# Side-chain swaps in a minibinder for ribosome-binding factor A

The target is bacterial ribosome-binding factor A: MSRRSEMLGSTIQRELADFIMRELSDPRLPTIVSITRVKVTDDLEYADVYVTMMATEGQKVAGLNALKHSAGLMRTRLTKSLSLRQAPFIRFHHDEQLQKELSILDVLENLRREREATEASNAPPADDAVDAPAETQATTDAATPDAKP

The starting minibinder is: SKEDERILGMIKRIDDFFDHFDELLNWLLSDADAGSKKNIKKAKVFKEAAGVAIGTVSQYIEMVKYPESKEALKKLKEKIKKSYEKAEKFLKEN

The predicted pose of the binder on its target:
Amino acid sequence: MSRRSEMLGSTIQRELADFIMRELSDPRLPTIVSITRVKVTDDLEYADVYVTMMATEGQKVAGLNALKHSAGLMRTRLTKSLSLRQAPFIRFHHDEQLQKELSILDVLENLRREREATEASNAPPADDAVDAPAETQATTDAATPDAKP
Amino acid sequence: SKEDERILGMIKRIDDFFDHFDELLNWLLSDADAGSKKNIKKAKVFKEAAGVAIGTVSQYIEMVKYPESKEALKKLKEKIKKSYEKAEKFLKEN
């Protein structure tokens, strides 16, 4: 890996992170999308951009597709903002290294199930709320069925 | 502005996610079997996820222009850091 490709990679990472935060409005993008690394090929033809997302597997697939659909626009922006003759072609990949063992969403779901099971075994059998166990907020006062403006 | 509304919406979604994250972390750490190998593995996942989120939010703080968005991101970062430190302390003690 040449010094030129490393410097360009670092610069691209910053510029794409800014573009994703400020300019992409695609609803398929999850709330947290992070670029973990950028590898530019030595001939400067391609930039491999590795991303991670805090999302379900379906949302990750949809989010990655959203990034791929915007790759041309991002390349145009890079060419302009970095004063390049032509920016590298952008290829997006999931960064699987961060999620080698367990994903945070899998852990949260597992813990939610465990907490619900524990609270069910400890709860009085007479009335189980379907909602979060912290507070059964009884419906907003007796007027809830009547007051839907 | 439209950009400001979109950024504030993003911040609120991250904030809501980390409220739920912290609730489940607290439940994990208060479990009678908290020091088990399975629960230590889960606590590592919480720490790593919080660390990634702190880095991302720190970048957003440097990128946003509006004072309200910047202040909301700083508060969000502090919240995530508390969850991170909680998991980290547990891992050092076990």

All structures here, and all judgments of whether a swap strengthens, weakens or preserves binding, are computed rather than measured.

## W27H

What happens when histidine replaces the tryptophan at position 27, in the binder's first helix?

The predicted effect is negative. W27 lies against the target's L111, E114 and R115, and the smaller, more polar histidine probably covers that patch less well. The variant cannot be placed reliably on the target, and the starting design remains the parent.

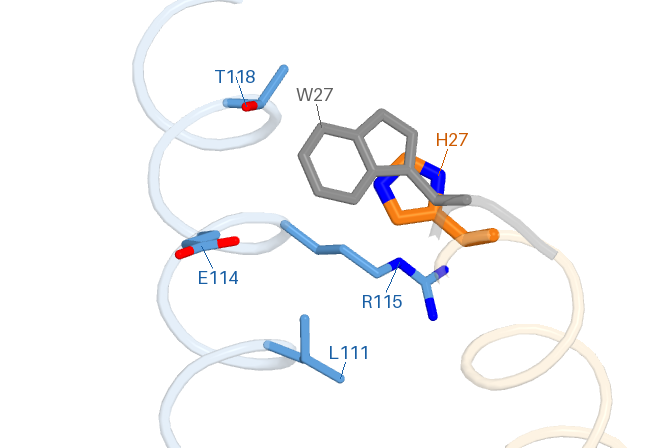
W27H beside target L111, E114, R115 and T118, with the old side chain gray, the new one orange and the target's residues blue. Dashes in these pictures mark polar contacts in a single prediction; some don't hold up in repeat predictions, and the text doesn't count them.

## A53W and M63F

How does the second helix respond to two new aromatic side chains?

The pair is predicted to be severely damaging and is dropped. A53 only grazes target M54, while M63 rests on target A17, D18 and M21 and makes a backbone hydrogen bond to R22. Either ring might crowd the interface, but no trustworthy structure emerges, and neither swap can be blamed alone.

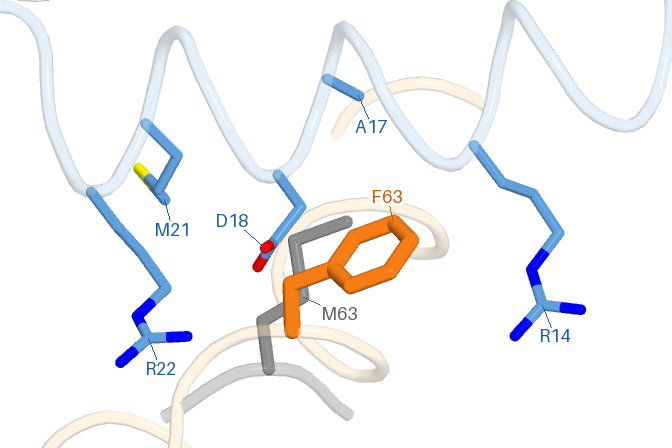
M63F with target R14, A17, D18, M21 and R22.

## W27D

What does aspartate do at position 27?

It brings a large predicted loss, so W27 stays. The binding geometry is uncertain, but aspartate offers target L111 little nonpolar surface and would put a negative charge near target E114. That may be why it fares worse than histidine.

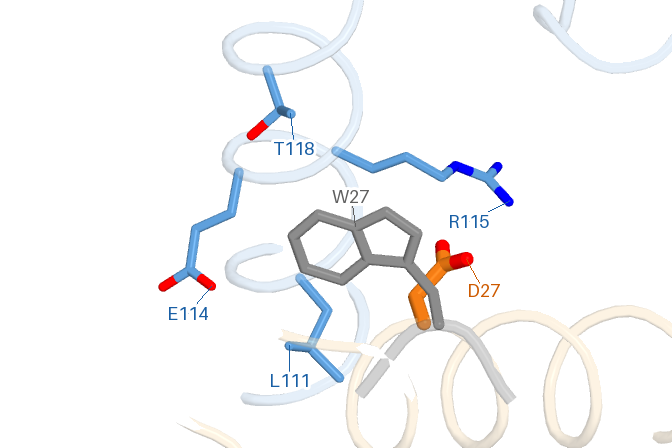
W27D laid onto the parent's pose, near target L111, E114, R115 and T118.

## V45W

What if V45, in the second helix, becomes tryptophan?

This is predicted to destabilize the complex greatly, and the parent stands. Valine nestles among target L102, I104 and V107. Tryptophan is also hydrophobic but is probably too large for the space, though there is no dependable model to confirm it.

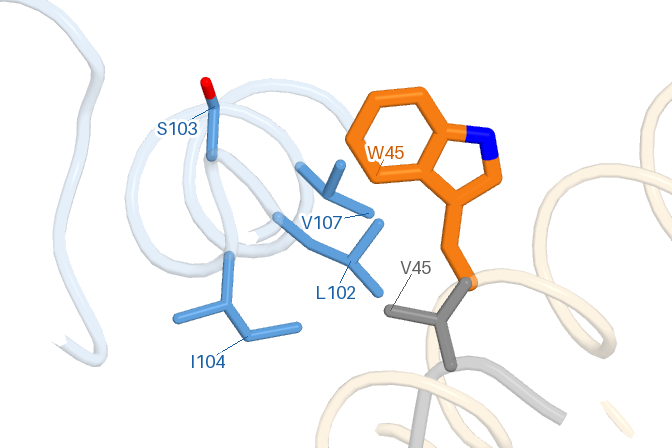
V45W among target L102, S103, I104 and V107.

## W27Y and K44R

How does tyrosine at 27 fare together with arginine at 44, in the second helix?

The pair is predicted to be tolerated, with no clear gain, and the parent is kept. Y27 meets target L111, E114 and R115 as tryptophan does, suggesting that a broad aromatic ring is what this patch needs. Neither lysine nor arginine at 44 touches the target consistently. Elsewhere, binder R6 picks up a contact with target E23.

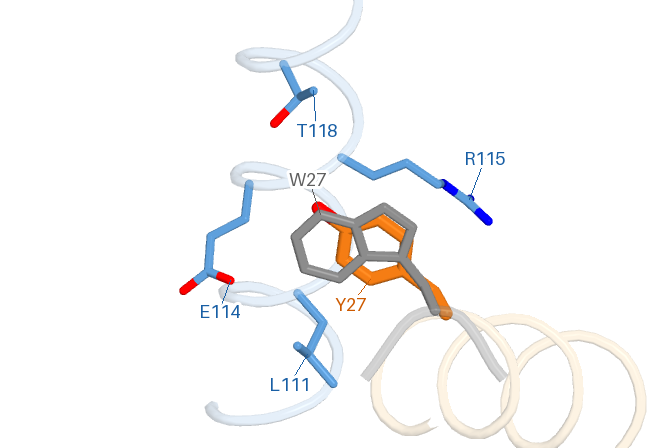
W27Y next to target L111, E114, R115 and T118.

## D31K

What comes of reversing the charge at position 31, in the loop between the binder's helices?

The variant is predicted to bind more tightly and becomes the parent. D31 has no lasting partner on the target, whereas K31 forms a salt bridge with target E114. Attraction to this glutamate, which also pairs with binder K42, is the likely reason.

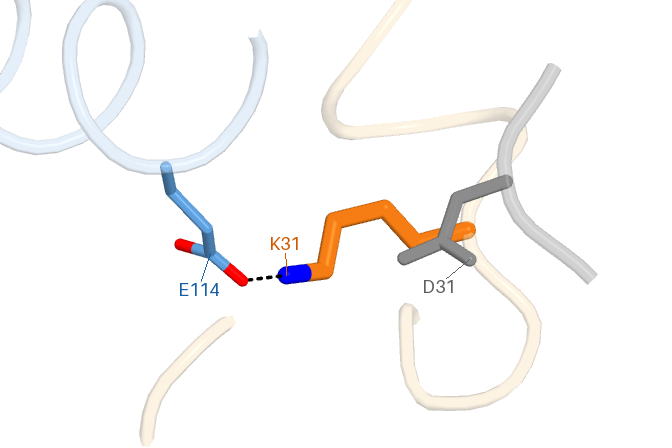
D31K and target E114.

## Q59M and M63L

What is the effect of methionine at 59 and leucine at 63, late in the second helix?

The predicted effect is strongly positive, and both swaps carry forward. Q59 merely brushes target Q13, A17 and I35, while M59 settles against Q13 and A17. L63 keeps the contacts of M63 and adds target R14, and binder R6 gains a hydrogen bond to the backbone of target L24. Better nonpolar packing around the target's small A17 is a plausible cause, though the swaps' shares cannot be separated.

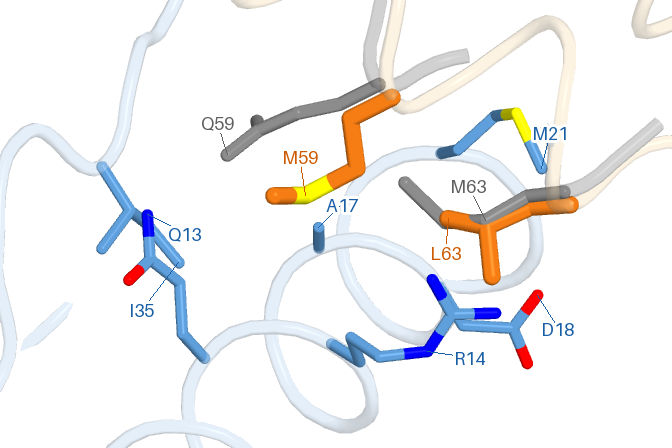
Q59M and M63L with target Q13, R14, A17, D18, M21 and I35.

## F17V and L63R

What follows from valine at 17, in the first helix, and arginine at 63?

Binding is predicted to be far weaker, and neither is kept. In the parent, F17 contacts target I32, M54, L105 and L108, a hydrophobic group that valine may be too short to span. Arginine would bring charge to leucine's place by target R14, A17 and M21. Both explanations are tentative, since the variant's placement is unresolved.

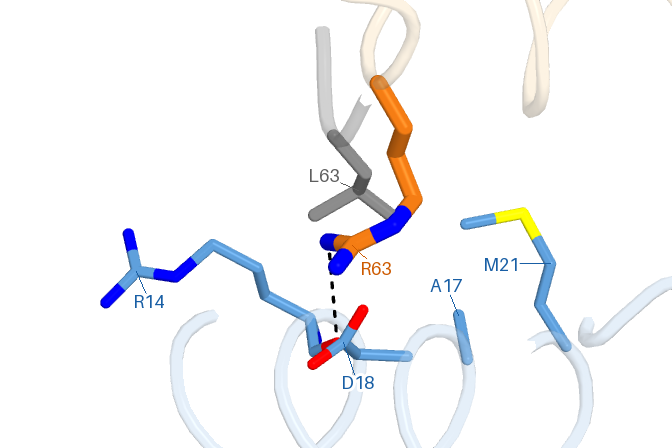
L63R near target R14, A17, D18 and M21.

## L24Q

How does glutamine compare with leucine at position 24 of the first helix?

It gives a predicted loss, so leucine stays. Binder L24 sits against target L108, L111 and R112, and Q24 retains only the two leucines. A polar amide is presumably a poorer match for their nonpolar side chains.

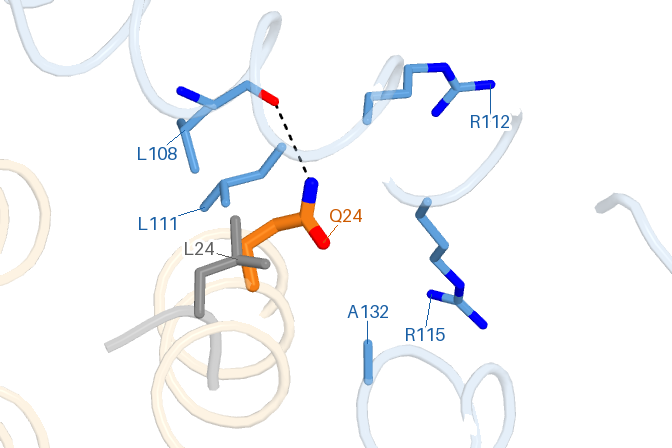
L24Q with target L108, L111, R112 and R115.

## V64W

What if tryptophan replaces V64, in the loop after the second helix?

The swap is predicted to be highly damaging and is discarded. Valine touches target M21, and tryptophan reaches R22 as well. However, binder M10 loses its contact with M21, and binder L63 loses its backbone hydrogen bond to R22. The bulky ring seems to gain its extra contact at its neighbors' expense.

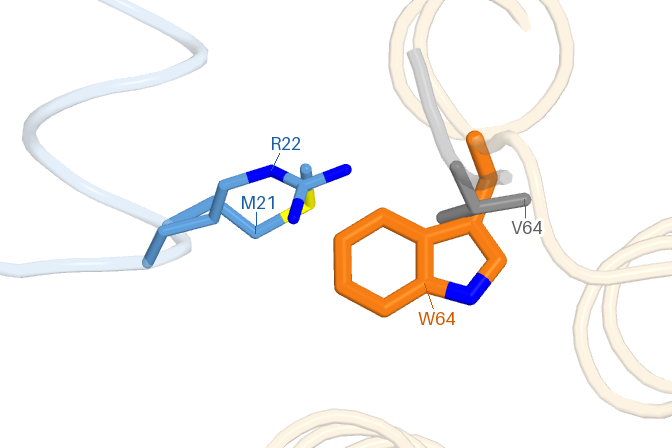
V64W beside target M21 and R22.

## M59F and V64Y

How do phenylalanine at 59 and tyrosine at 64 fare together?

They are predicted to destabilize the complex sharply, leaving the parent unchanged. F59 keeps target A17 but trades Q13 for R14. Y64 contacts target M21 and R22 and hydrogen-bonds to D18. The binder shifts, and its L63 loses both target A17 and the backbone hydrogen bond to R22. The resemblance to V64W suggests that bulk at 64 disturbs the fit, although F59 may contribute.

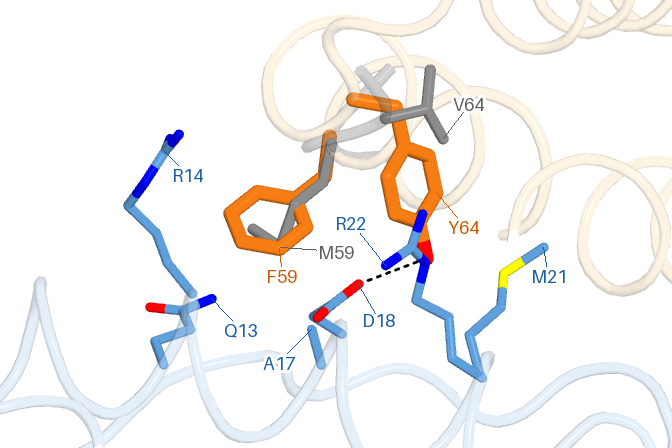
M59F and V64Y, with the parent laid onto the new pose, near target Q13, R14, A17, D18, M21 and R22.

## V45I and T56G

What happens when the second helix takes isoleucine at 45 and glycine at 56?

The result is a large predicted loss, and both are dropped. I45 touches target L102, I104 and V107, as valine does, but G56 lacks threonine's hydrogen bond to target S34. Binder R6 also loses its bond to target L24, and binder M59 its contact with target Q13. Glycine removes a hydroxyl and tends to loosen helices, making it the likelier culprit, but the trial does not isolate it.

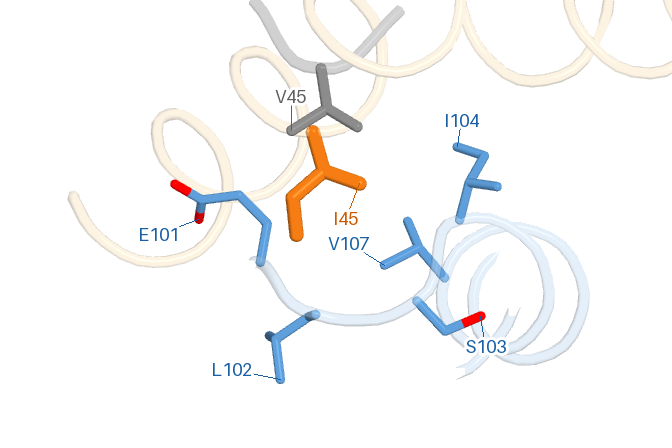
V45I among target E101, L102, S103, I104 and V107.

## I14V and F17Q

What do valine at 14 and glutamine at 17 do in the first helix?

Their predicted effect is strongly negative, so the parent stands. Binder I14 lies on target T31 and I32, next to the hydrophobic group that F17 covers. Shortening one side chain and making the other polar probably erodes this packing, though no reliable complex is obtained. Both trials that replace F17 fare badly, but each includes a second swap.

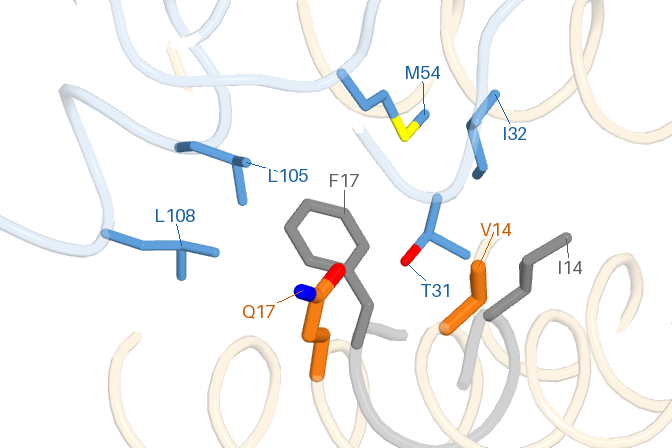
I14V and F17Q with target T31, I32, M54, L105 and L108.

## D4N and E48L

What comes of replacing an acidic residue in each helix, D4 with asparagine and E48 with leucine?

The pair is predicted to be advantageous and enters the parent. E48 hardly reaches target L98, whereas L48 fits against L98, E101 and L102. Position 4 has no stable target contact before or after, so leucine's nonpolar packing is the more plausible cause, though it is not tested alone.

Other contacts rearrange. Binder R13 gains target P27, binder V52 gains target M54 as binder F17 loses it, and binder V45 trades target L102 for S103. Binder R6 gives up its bond to target L24.

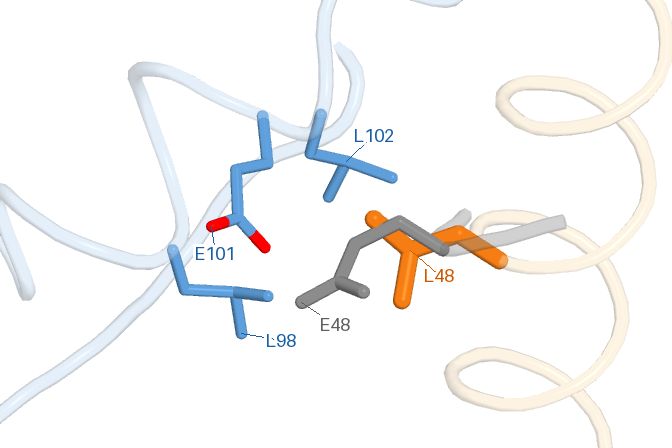
E48L beside target L98, E101 and L102.

## L48H and V52T

How does the second helix fare with histidine at 48 and threonine at 52?

The variant is predicted to bind more weakly and is set aside. H48 holds none of leucine's contacts with target L98, E101 and L102. Binder V52 rests on target M54, but threonine only skims the target's S34 and T52. Binder F17 and F18 pick up M54, while binder A49 loses it and binder V45 loses target S103. Both swaps add polarity where nonpolar packing appears useful, and either could be responsible.

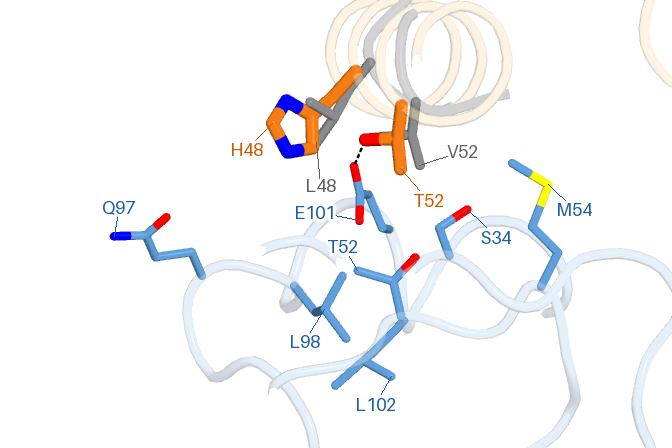
L48H and V52T with target S34, T52, M54, L98, E101 and L102.

## The best design and what the target wants

The best design carries D4N, D31K, E48L, Q59M and M63L, and is predicted to bind far more tightly than the start, with a confidently modelled interface.

Its sequence is: SKENERILGMIKRIDDFFDHFDELLNWLLSKADAGSKKNIKKAKVFKLAAGVAIGTVSMYIELVKYPESKEALKKLKEKIKKSYEKAEKFLKEN

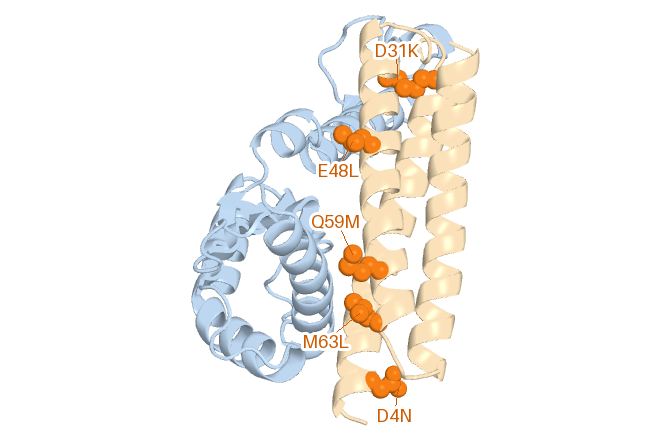
The final complex, with the target pale blue, the binder pale orange and the side chains that differ from the start as orange spheres.

The predictions favor a broad nonpolar face against the target helix bearing I104, V107, L108 and L111, supplied by binder F17, F21, L24, L28, V45 and F46. They prefer leucine to glutamine at 24, and tryptophan or tyrosine to histidine or aspartate at 27. Paired swaps also point to hydrophobic side chains at 14 and 17, leucine at 48 against target L98 and L102, valine at 52 against target M54, and methionine at 59 with leucine at 63 around target A17.

Polar side chains are favored where they have a partner: lysine at 31 for target E114, and probably threonine at 56 for target S34.

The predictions argue against tryptophan at 45 or 64, and against polar groups within the nonpolar face. Less certainly, since these come in pairs, they disfavor glycine at 56, tyrosine at 64 and aromatic rings at 53, 59 or 63. A larger side chain looks useful only when it adds contact without dislodging the important contacts around it.